# Substitutions in a minibinder against a bacterial protein-tyrosine-phosphatase

The target is a bacterial protein-tyrosine-phosphatase.

Target sequence: MSSSTEPVKVLFVCLGNICRSPVAEGVLRDKISEKGLVASVHIDSAGTGAWHVGEQPDRRMRLTARQFGVSLEDIRARKLADEDLWTFDHIFAMDRSNYEDICYLDASGAYHSRVQLFRTFDPSADSPDVPDPYYGGQDGFERVFEMVDRTCDAITEYLIEQHSLSAIGEPGRHK

Starting minibinder: MSEENKTPRELRVEAAHALLDQLADQVKAALKPFRDAGYVDEVAEIEGRAQHFFNSLKHAIRRL

Predicted structure:
Amino acid sequence: MSSSTEPVKVLFVCLGNICRSPVAEGVLRDKISEKGLVASVHIDSAGTGAWHVGEQPDRRMRLTARQFGVSLEDIRARKLADEDLWTFDHIFAMDRSNYEDICYLDASGAYHSRVQLFRTFDPSADSPDVPDPYYGGQDGFERVFEMVDRTCDAITEYLIEQHSLSAIGEPGRHK
Amino acid sequence: MSEENKTPRELRVEAAHALLDQLADQVKAALKPFRDAGYVDEVAEIEGRAQHFFNSLKHAIRRL
């Protein structure tokens, strides 16, 4: 019973932590909330680079997410840190470059098993990468949102199954 | 790895990455006046290109 009250900790990682990983954080947070599992899952995001540390998500990504009912208002960019490797149970890399950077940080390899490519959960994926949307105009941000939303459906089910999560909660909190 | 256990190669890679971070800081500083003048989206696109470029150089260097 010791750590059964601790939330499952999930981290999304991209390069800048202003587009892809913030939207994944916001989308998963909303899906977890819809399942009544807010107390069971802690969600965060980080960047492999420090360029945007302290900044809000990109204005265009914030507007796109809001169009789909998802708020990114409380998210601030931060740099991926060594302690993230042992703090988070699941670390989702938004692309292969992010995956390489996380594994490079974990030089011993002790935590590599916690690191997965995000799009392996996308049933429609024809690429292992979530593309960085800043090249594609407004359509790029909408495409990223749609692929994140669909993928987070699968991640929600994965987390529930992997950790036996239940909206009826822990023992003694049924109904 | 601790500083005492790092190989000469690891130290060269770290030094190169640190210099690349300094260059990236200068590029960000050069773009700030344009962001302050209201070119927020245009600057974000330039920053995205720059950040990707510096990251790709870091990846190439650590494979040496």

All structures and binding outcomes here were computed, and none was measured.

## Trial 1: p.Asp41Glu/p.Gly48Ser

On the binder's second helix, Asp41 formed a salt bridge with target Arg59 and leaned on Arg60, while Gly48 hydrogen-bonded through its backbone to target Tyr134. The variant ranked lower than the starting design, which remained the running best.

Ser48 rested against Tyr134, but Glu41 held no lasting contact. Glutamate's extra methylene may have carried the charge out of position.

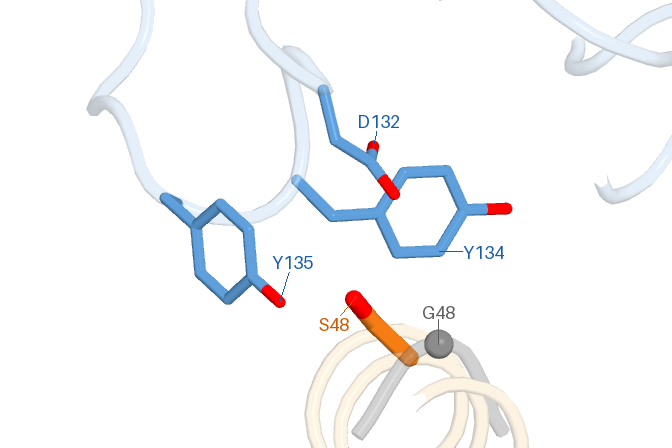
p.Gly48Ser near target Asp132, Tyr134 and Tyr135, with the old side chain gray, the new one orange and target residues blue. These views use one predicted model apiece and draw its polar contacts as dashes; the text follows the consensus of the predictions, so the two can differ.

## Trial 2: p.Asn55Asp

Binder Asn55, further along that helix, touched target Leu15 and hydrogen-bonded to Ser97. Predicted binding was far worse, and the substitution was dropped.

No reliable bound pose emerged. Aspartate resembles asparagine in shape but cannot donate a side-chain hydrogen bond, and its charge probably sat badly near target Leu15 and Asp101.

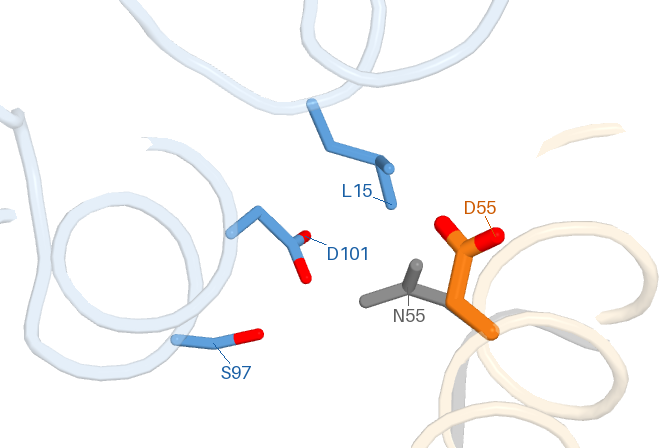
p.Asn55Asp, laid on the earlier pose, with target Leu15, Ser97 and Asp101.

## Trial 3: p.His59Gln

Binder His59 lay against target Ser97, Glu100 and Asp101, hydrogen-bonding to both acids. The variant was predicted to bind better and became the running best.

Gln59 hydrogen-bonded to target Asp101 and to both the backbone and side chain of Ser97. Binder Asn55 switched its bond from Ser97 to Asp101, and binder Arg62 gained a bond to the backbone of target Glu100. A flexible amide that both donates and accepts seemed to fit this polar patch better than a rigid ring.

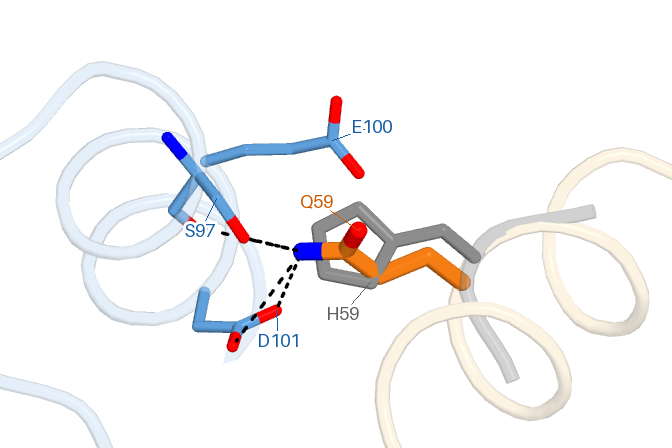
p.His59Gln with target Ser97, Glu100 and Asp101.

## Trial 4: p.Lys28Arg/p.Arg62Leu

Lys28, on the binder's first helix, lay on target Trp51, bonded to its backbone and paired with Glu55. Binder Arg62 bridged to target Glu100 and Asp101 and touched Tyr104. This pair ranked far lower and was discarded.

The complex could not be modelled confidently. Leucine cannot form salt bridges, making it the likelier culprit, although the bulkier Arg28 could have contributed.

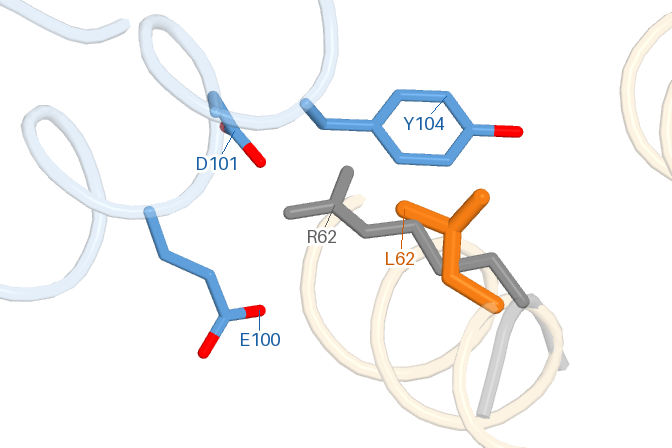
p.Arg62Leu, laid on the earlier pose, with target Glu100, Asp101 and Tyr104.

## Trial 5: p.Ala44Glu/p.Gly48Asn

In the middle of the second helix, Ala44 grazed target Asp58, Arg60 and Tyr134, and Gly48 now only brushed Tyr134. The variant was predicted to bind worse, so the running best stood.

Asn48 packed against Tyr134 and hydrogen-bonded to target Asp132. Glu44, however, landed close to target Asp58, and repulsion between those acids plausibly outweighed any gain.

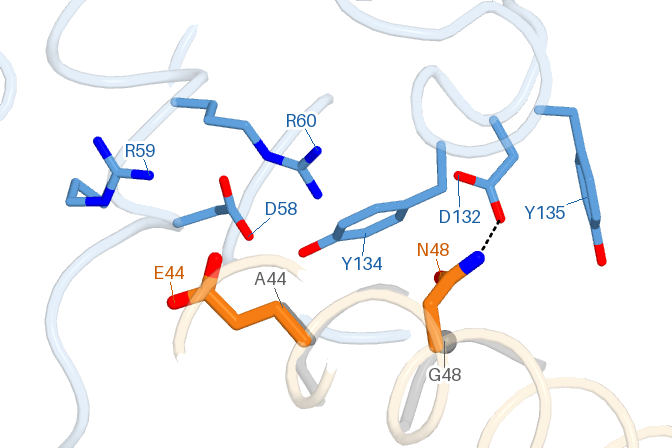
p.Ala44Glu/p.Gly48Asn with target Asp58, Arg60, Asp132 and Tyr134.

## Trial 6: p.Glu45Pro/p.Arg49Tyr/p.Arg62Lys/p.Arg63Phe

Binder Glu45 paired with target Arg60, and binder Arg49 lay on target Tyr135. Near the binder's C-terminus, Arg62 and Arg63 engaged the target's Glu100/Asp101 patch. The ranking fell far lower, and nothing was kept.

There was no dependable pose. Proline tends to disrupt a helix, and phenylalanine cannot pair with an acid, but no substitution could be blamed individually.

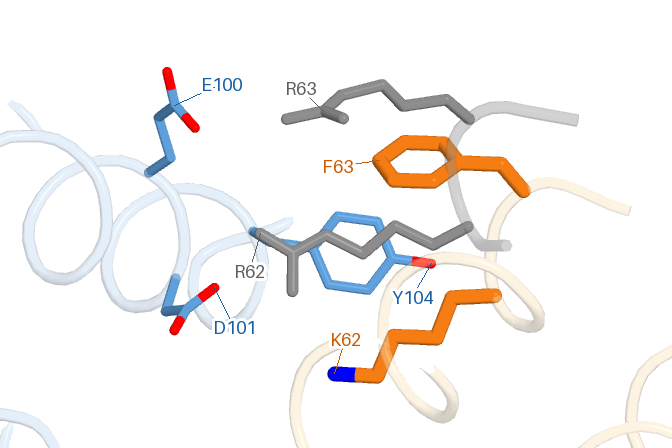
p.Arg62Lys/p.Arg63Phe with target Glu100, Asp101 and Tyr104.

## Trial 7: p.Glu45Asn/p.Gly48Asn

Binder Glu45 still held its salt bridge to target Arg60, while Gly48 hardly reached target Tyr134. This combination ranked higher and took over as the running best.

Asn45 hydrogen-bonded to Arg60, so a charge was not required there, and Asn48 supplied a side chain to lie against Tyr134. Since Asn48 also appeared in trial 5, suspicion for that loss fell further on Glu44.

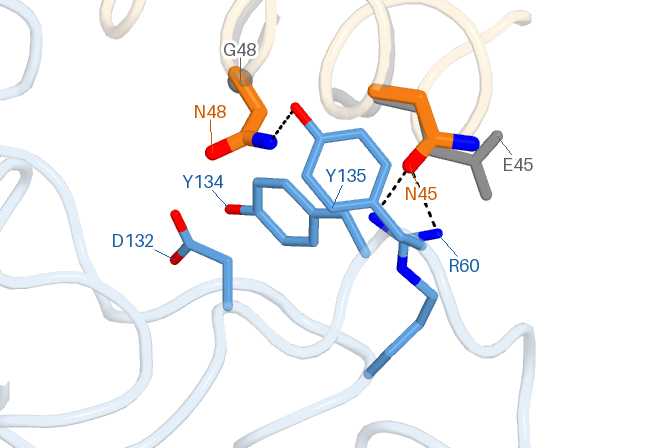
p.Glu45Asn/p.Gly48Asn with target Arg60, Asp132, Tyr134 and Tyr135.

## Trial 8: p.Asp41Glu/p.Ala50Gln

Binder Asp41 now bridged to both target Arg59 and Arg60, and binder Ala50 sat against target Trp51. Far worse binding was predicted, and the pair was rejected.

No convincing complex was found. Glu41 had already lost its contacts in trial 1, and glutamine may have crowded the tryptophan where alanine fitted.

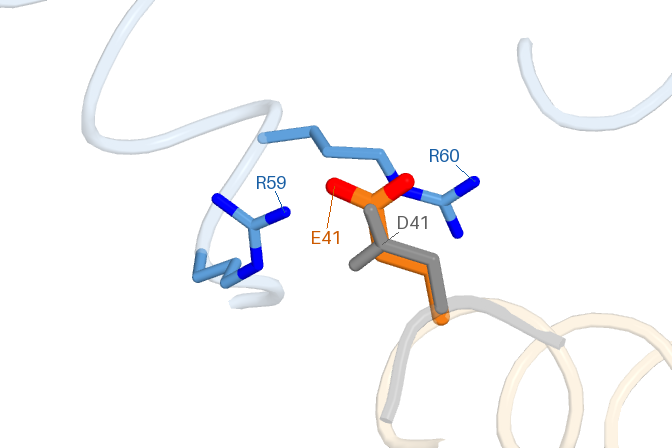
p.Asp41Glu, laid on the earlier pose, with target Arg59 and Arg60.

## Trial 9: p.Arg35Lys/p.Ala44Val

Arg35, on the first helix, had no persistent target contact, and binder Ala44 skimmed target Asp58, Arg60 and Tyr134. The variant ranked about level with the running best and did not replace it.

Lys35 just reached target Glu55, and Val44 added a faint touch on target Ile18. Nearby, binder Asn48 gained a hydrogen bond to target His52, while binder Glu47 lost one to target Trp51. Gains and losses may have cancelled.

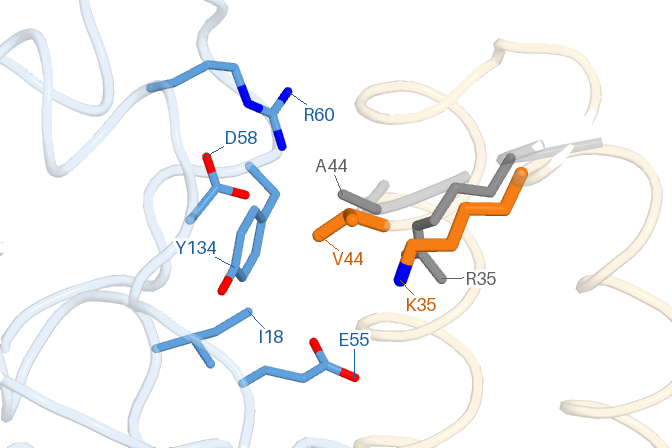
p.Arg35Lys/p.Ala44Val with target Ile18, Glu55, Asp58, Arg60 and Tyr134.

## Trial 10: p.Lys28Asn/p.Asp41Asn/p.Asn48Gly/p.Arg63Gln

Binder Lys28 engaged target Trp51 and Glu55, Asp41 held target Arg59 and Arg60, Asn48 lay on target Tyr134, and Arg63 paired with target Glu100. The set ranked far lower and was abandoned.

Its placement on the target was uncertain. Neutralizing residues that formed salt bridges along the interface was a likely cause, though their separate effects were unresolved.

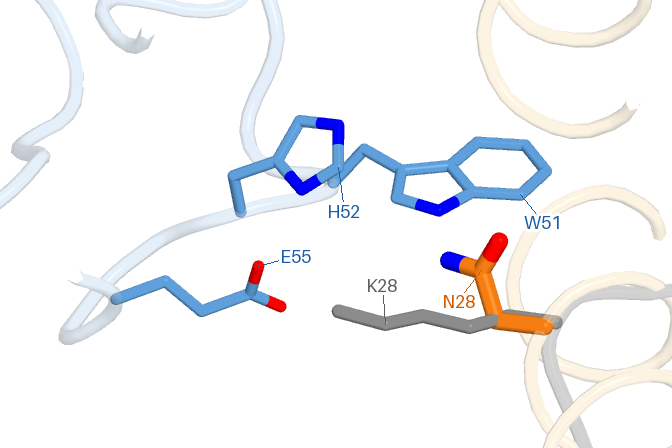
p.Lys28Asn, laid on the earlier pose, with target Trp51, His52 and Glu55.

## Trial 11: p.Ala44Val/p.Asn45Thr/p.Gln51Ala/p.His52Ala

Binder Ala44 grazed target Tyr134, and Asn45 bonded to target Arg60. Binder Gln51 touched target Leu15 and Trp51 and bonded to target His52, while the binder's own His52 touched Leu15 and bonded to target Asp132. With these substitutions the design was predicted to bind better, and it became the running best.

Val44 and Thr45 both packed on Tyr134, and Thr45 kept the Arg60 bond. Ala51 still met Trp51, whereas Ala52 made only glancing contacts. Binder Asn48 gained a bond to target His52, and binder Arg49 to the Tyr134 backbone, although the salt bridge from binder Asp41 to Arg60 gave way to a backbone bond. Smaller side chains at 51 and 52 may have let the helix settle against the target's loops, but no single substitution earned the credit.

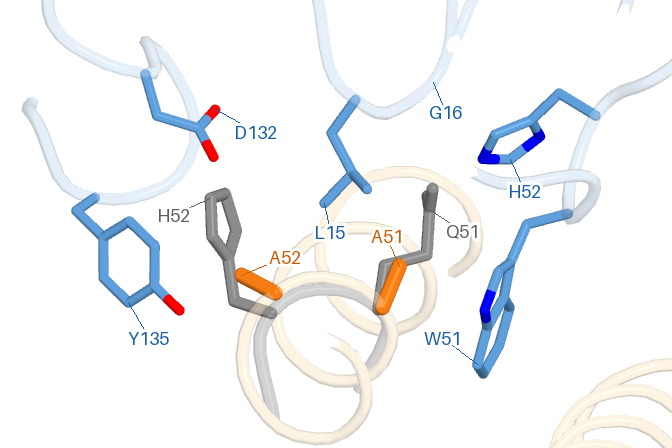
p.Gln51Ala/p.His52Ala with target Leu15, Trp51, His52, Asp132 and Tyr135.

## Trial 12: p.Arg49Ile/p.Ala50Asn

Binder Arg49 bonded to the backbone of target Tyr134 and lay along Tyr135, while Ala50 touched target Trp51. Their replacements ranked far lower and were not retained.

The model gave no trustworthy pose. Isoleucine lacks arginine's reach and hydrogen-bonding groups, and asparagine, like glutamine earlier, may have been too large and polar at position 50.

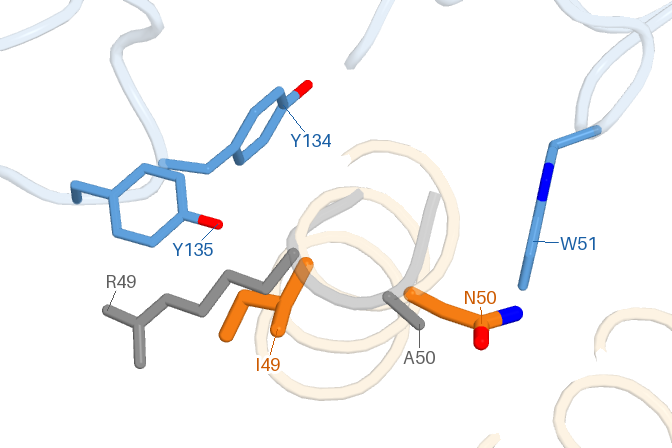
p.Arg49Ile/p.Ala50Asn, laid on the earlier pose, with target Trp51, Tyr134 and Tyr135.

## Trial 13: p.Asp41Ala

Binder Asp41 paired with target Arg59 and contacted Arg60, but also sat near the like-charged target Asp58. Alanine was predicted to bind far worse, leaving the running best unchanged.

The pose became unreliable after this substitution alone, suggesting that the salt bridge mattered more than any repulsion. Together with the glutamate and asparagine variants, this pointed to a need for both aspartate's charge and its short reach.

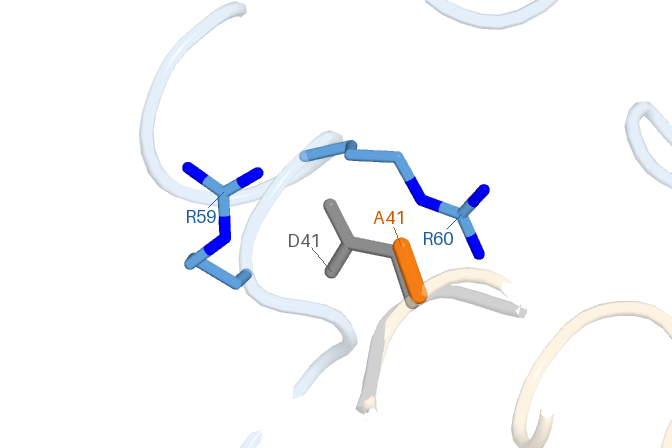
p.Asp41Ala, laid on the earlier pose, with target Arg59 and Arg60.

## Trial 14: p.Met1Glu/p.Val27Ala/p.Glu47Ala/p.Ala52Glu

Binder Met1 made no lasting contact. Val27 and Glu47, on opposite binder helices, both lay against target Trp51, with Glu47 also touching target His52. Binder Ala52 brushed target Leu15, Asp132 and Tyr135. The variant ranked far lower and was set aside.

No clear binding mode remained. Stripping contact from Trp51, adding an acid near Asp132, or both could have been responsible.

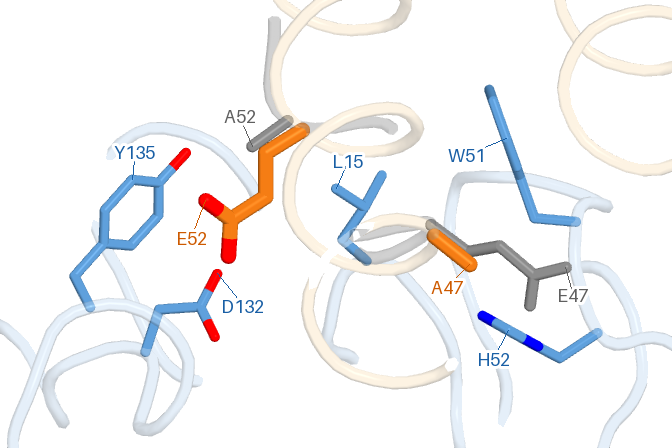
p.Glu47Ala/p.Ala52Glu, laid on the earlier pose, with target Trp51, His52 and Asp132.

## Trial 15: p.Glu3Asp/p.Val13Ile

Glu3, in the binder's N-terminal loop, had no stable target contact, and Val13, on the first helix, grazed target Tyr104. Predicted binding was essentially unchanged, and the running best stayed.

Asp3 remained unengaged and Ile13 still only grazed Tyr104, as might be expected of conservative changes at the periphery.

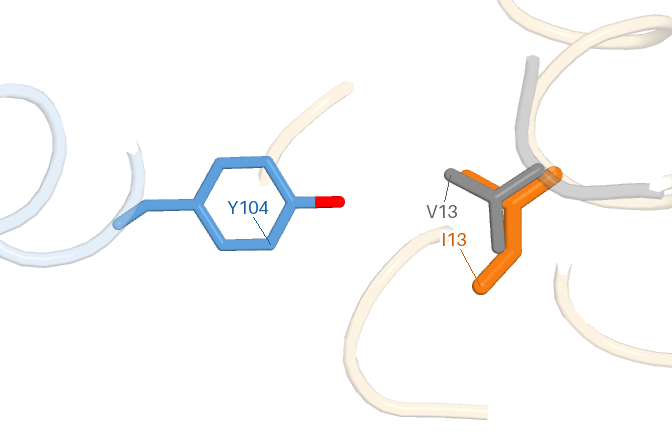
p.Val13Ile with target Tyr104.

## Trial 16: p.Val44Thr/p.Thr45Lys/p.Arg49Ala/p.Arg63Asn

Binder Val44, Thr45 and Arg49 surrounded target Tyr134, with Thr45 also bonding to target Arg60 and Arg49 touching Tyr135. Binder Arg63 paired with target Glu100. The variant ranked far lower and was not adopted.

It could not be placed with confidence. Lys45 may have repelled Arg60, and shortening the binder's arginines would have removed their contacts, but these effects were not separated.

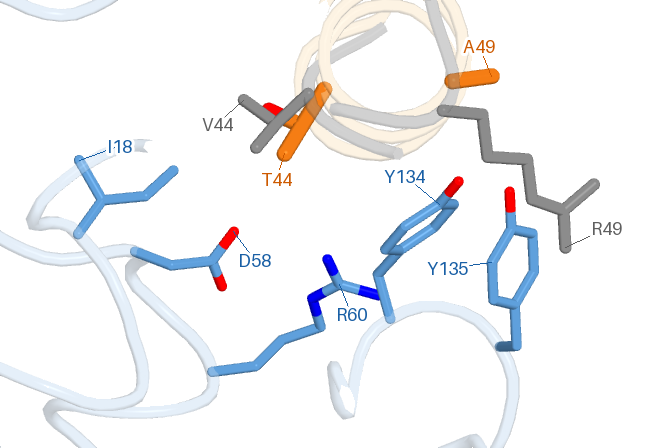
p.Val44Thr/p.Arg49Ala, laid on the earlier pose, with target Asp58, Arg60, Tyr134 and Tyr135.

## What this target wants from a binder

The best design came from trial 11 and also carried the substitutions of trials 3 and 7, with Thr45 superseding Asn45. It was predicted to bind far better than the start, with a confidently modelled interface.

Final minibinder: MSEENKTPRELRVEAAHALLDQLADQVKAALKPFRDAGYVDEVVTIENRAAAFFNSLKQAIRRL

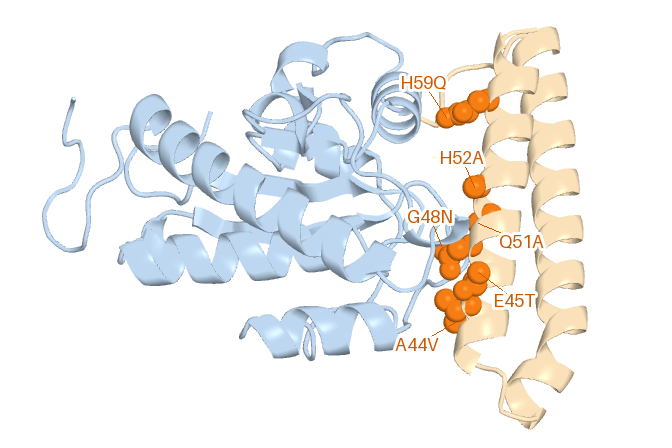
The final complex, with the target pale blue, the binder pale orange and side chains differing from the start as orange spheres.

The predictions favored enclosing target Trp51 with binder Ala24, Val27, Ala50, Ala51 and Phe54, plus Lys28 and Glu47. Around target Tyr134 and Tyr135, they favored compact Val44 and Thr45, an amide at 48, a long hydrogen-bond donor in Arg49 and a small residue at 52. Opposite target Arg59 and Arg60, they favored aspartate at 41. For target Ser97, Glu100 and Asp101, they favored neutral amides at 55 and 59, backed by Arg62 and Arg63.

The clearest things to avoid, each tested alone, were removing the acid at 41 and adding one at 55. Combined substitutions also argued, less firmly, against acids at 44 or 52, larger polar residues at 50, proline within the second helix, and replacing Lys28 or the arginines at 49, 62 and 63.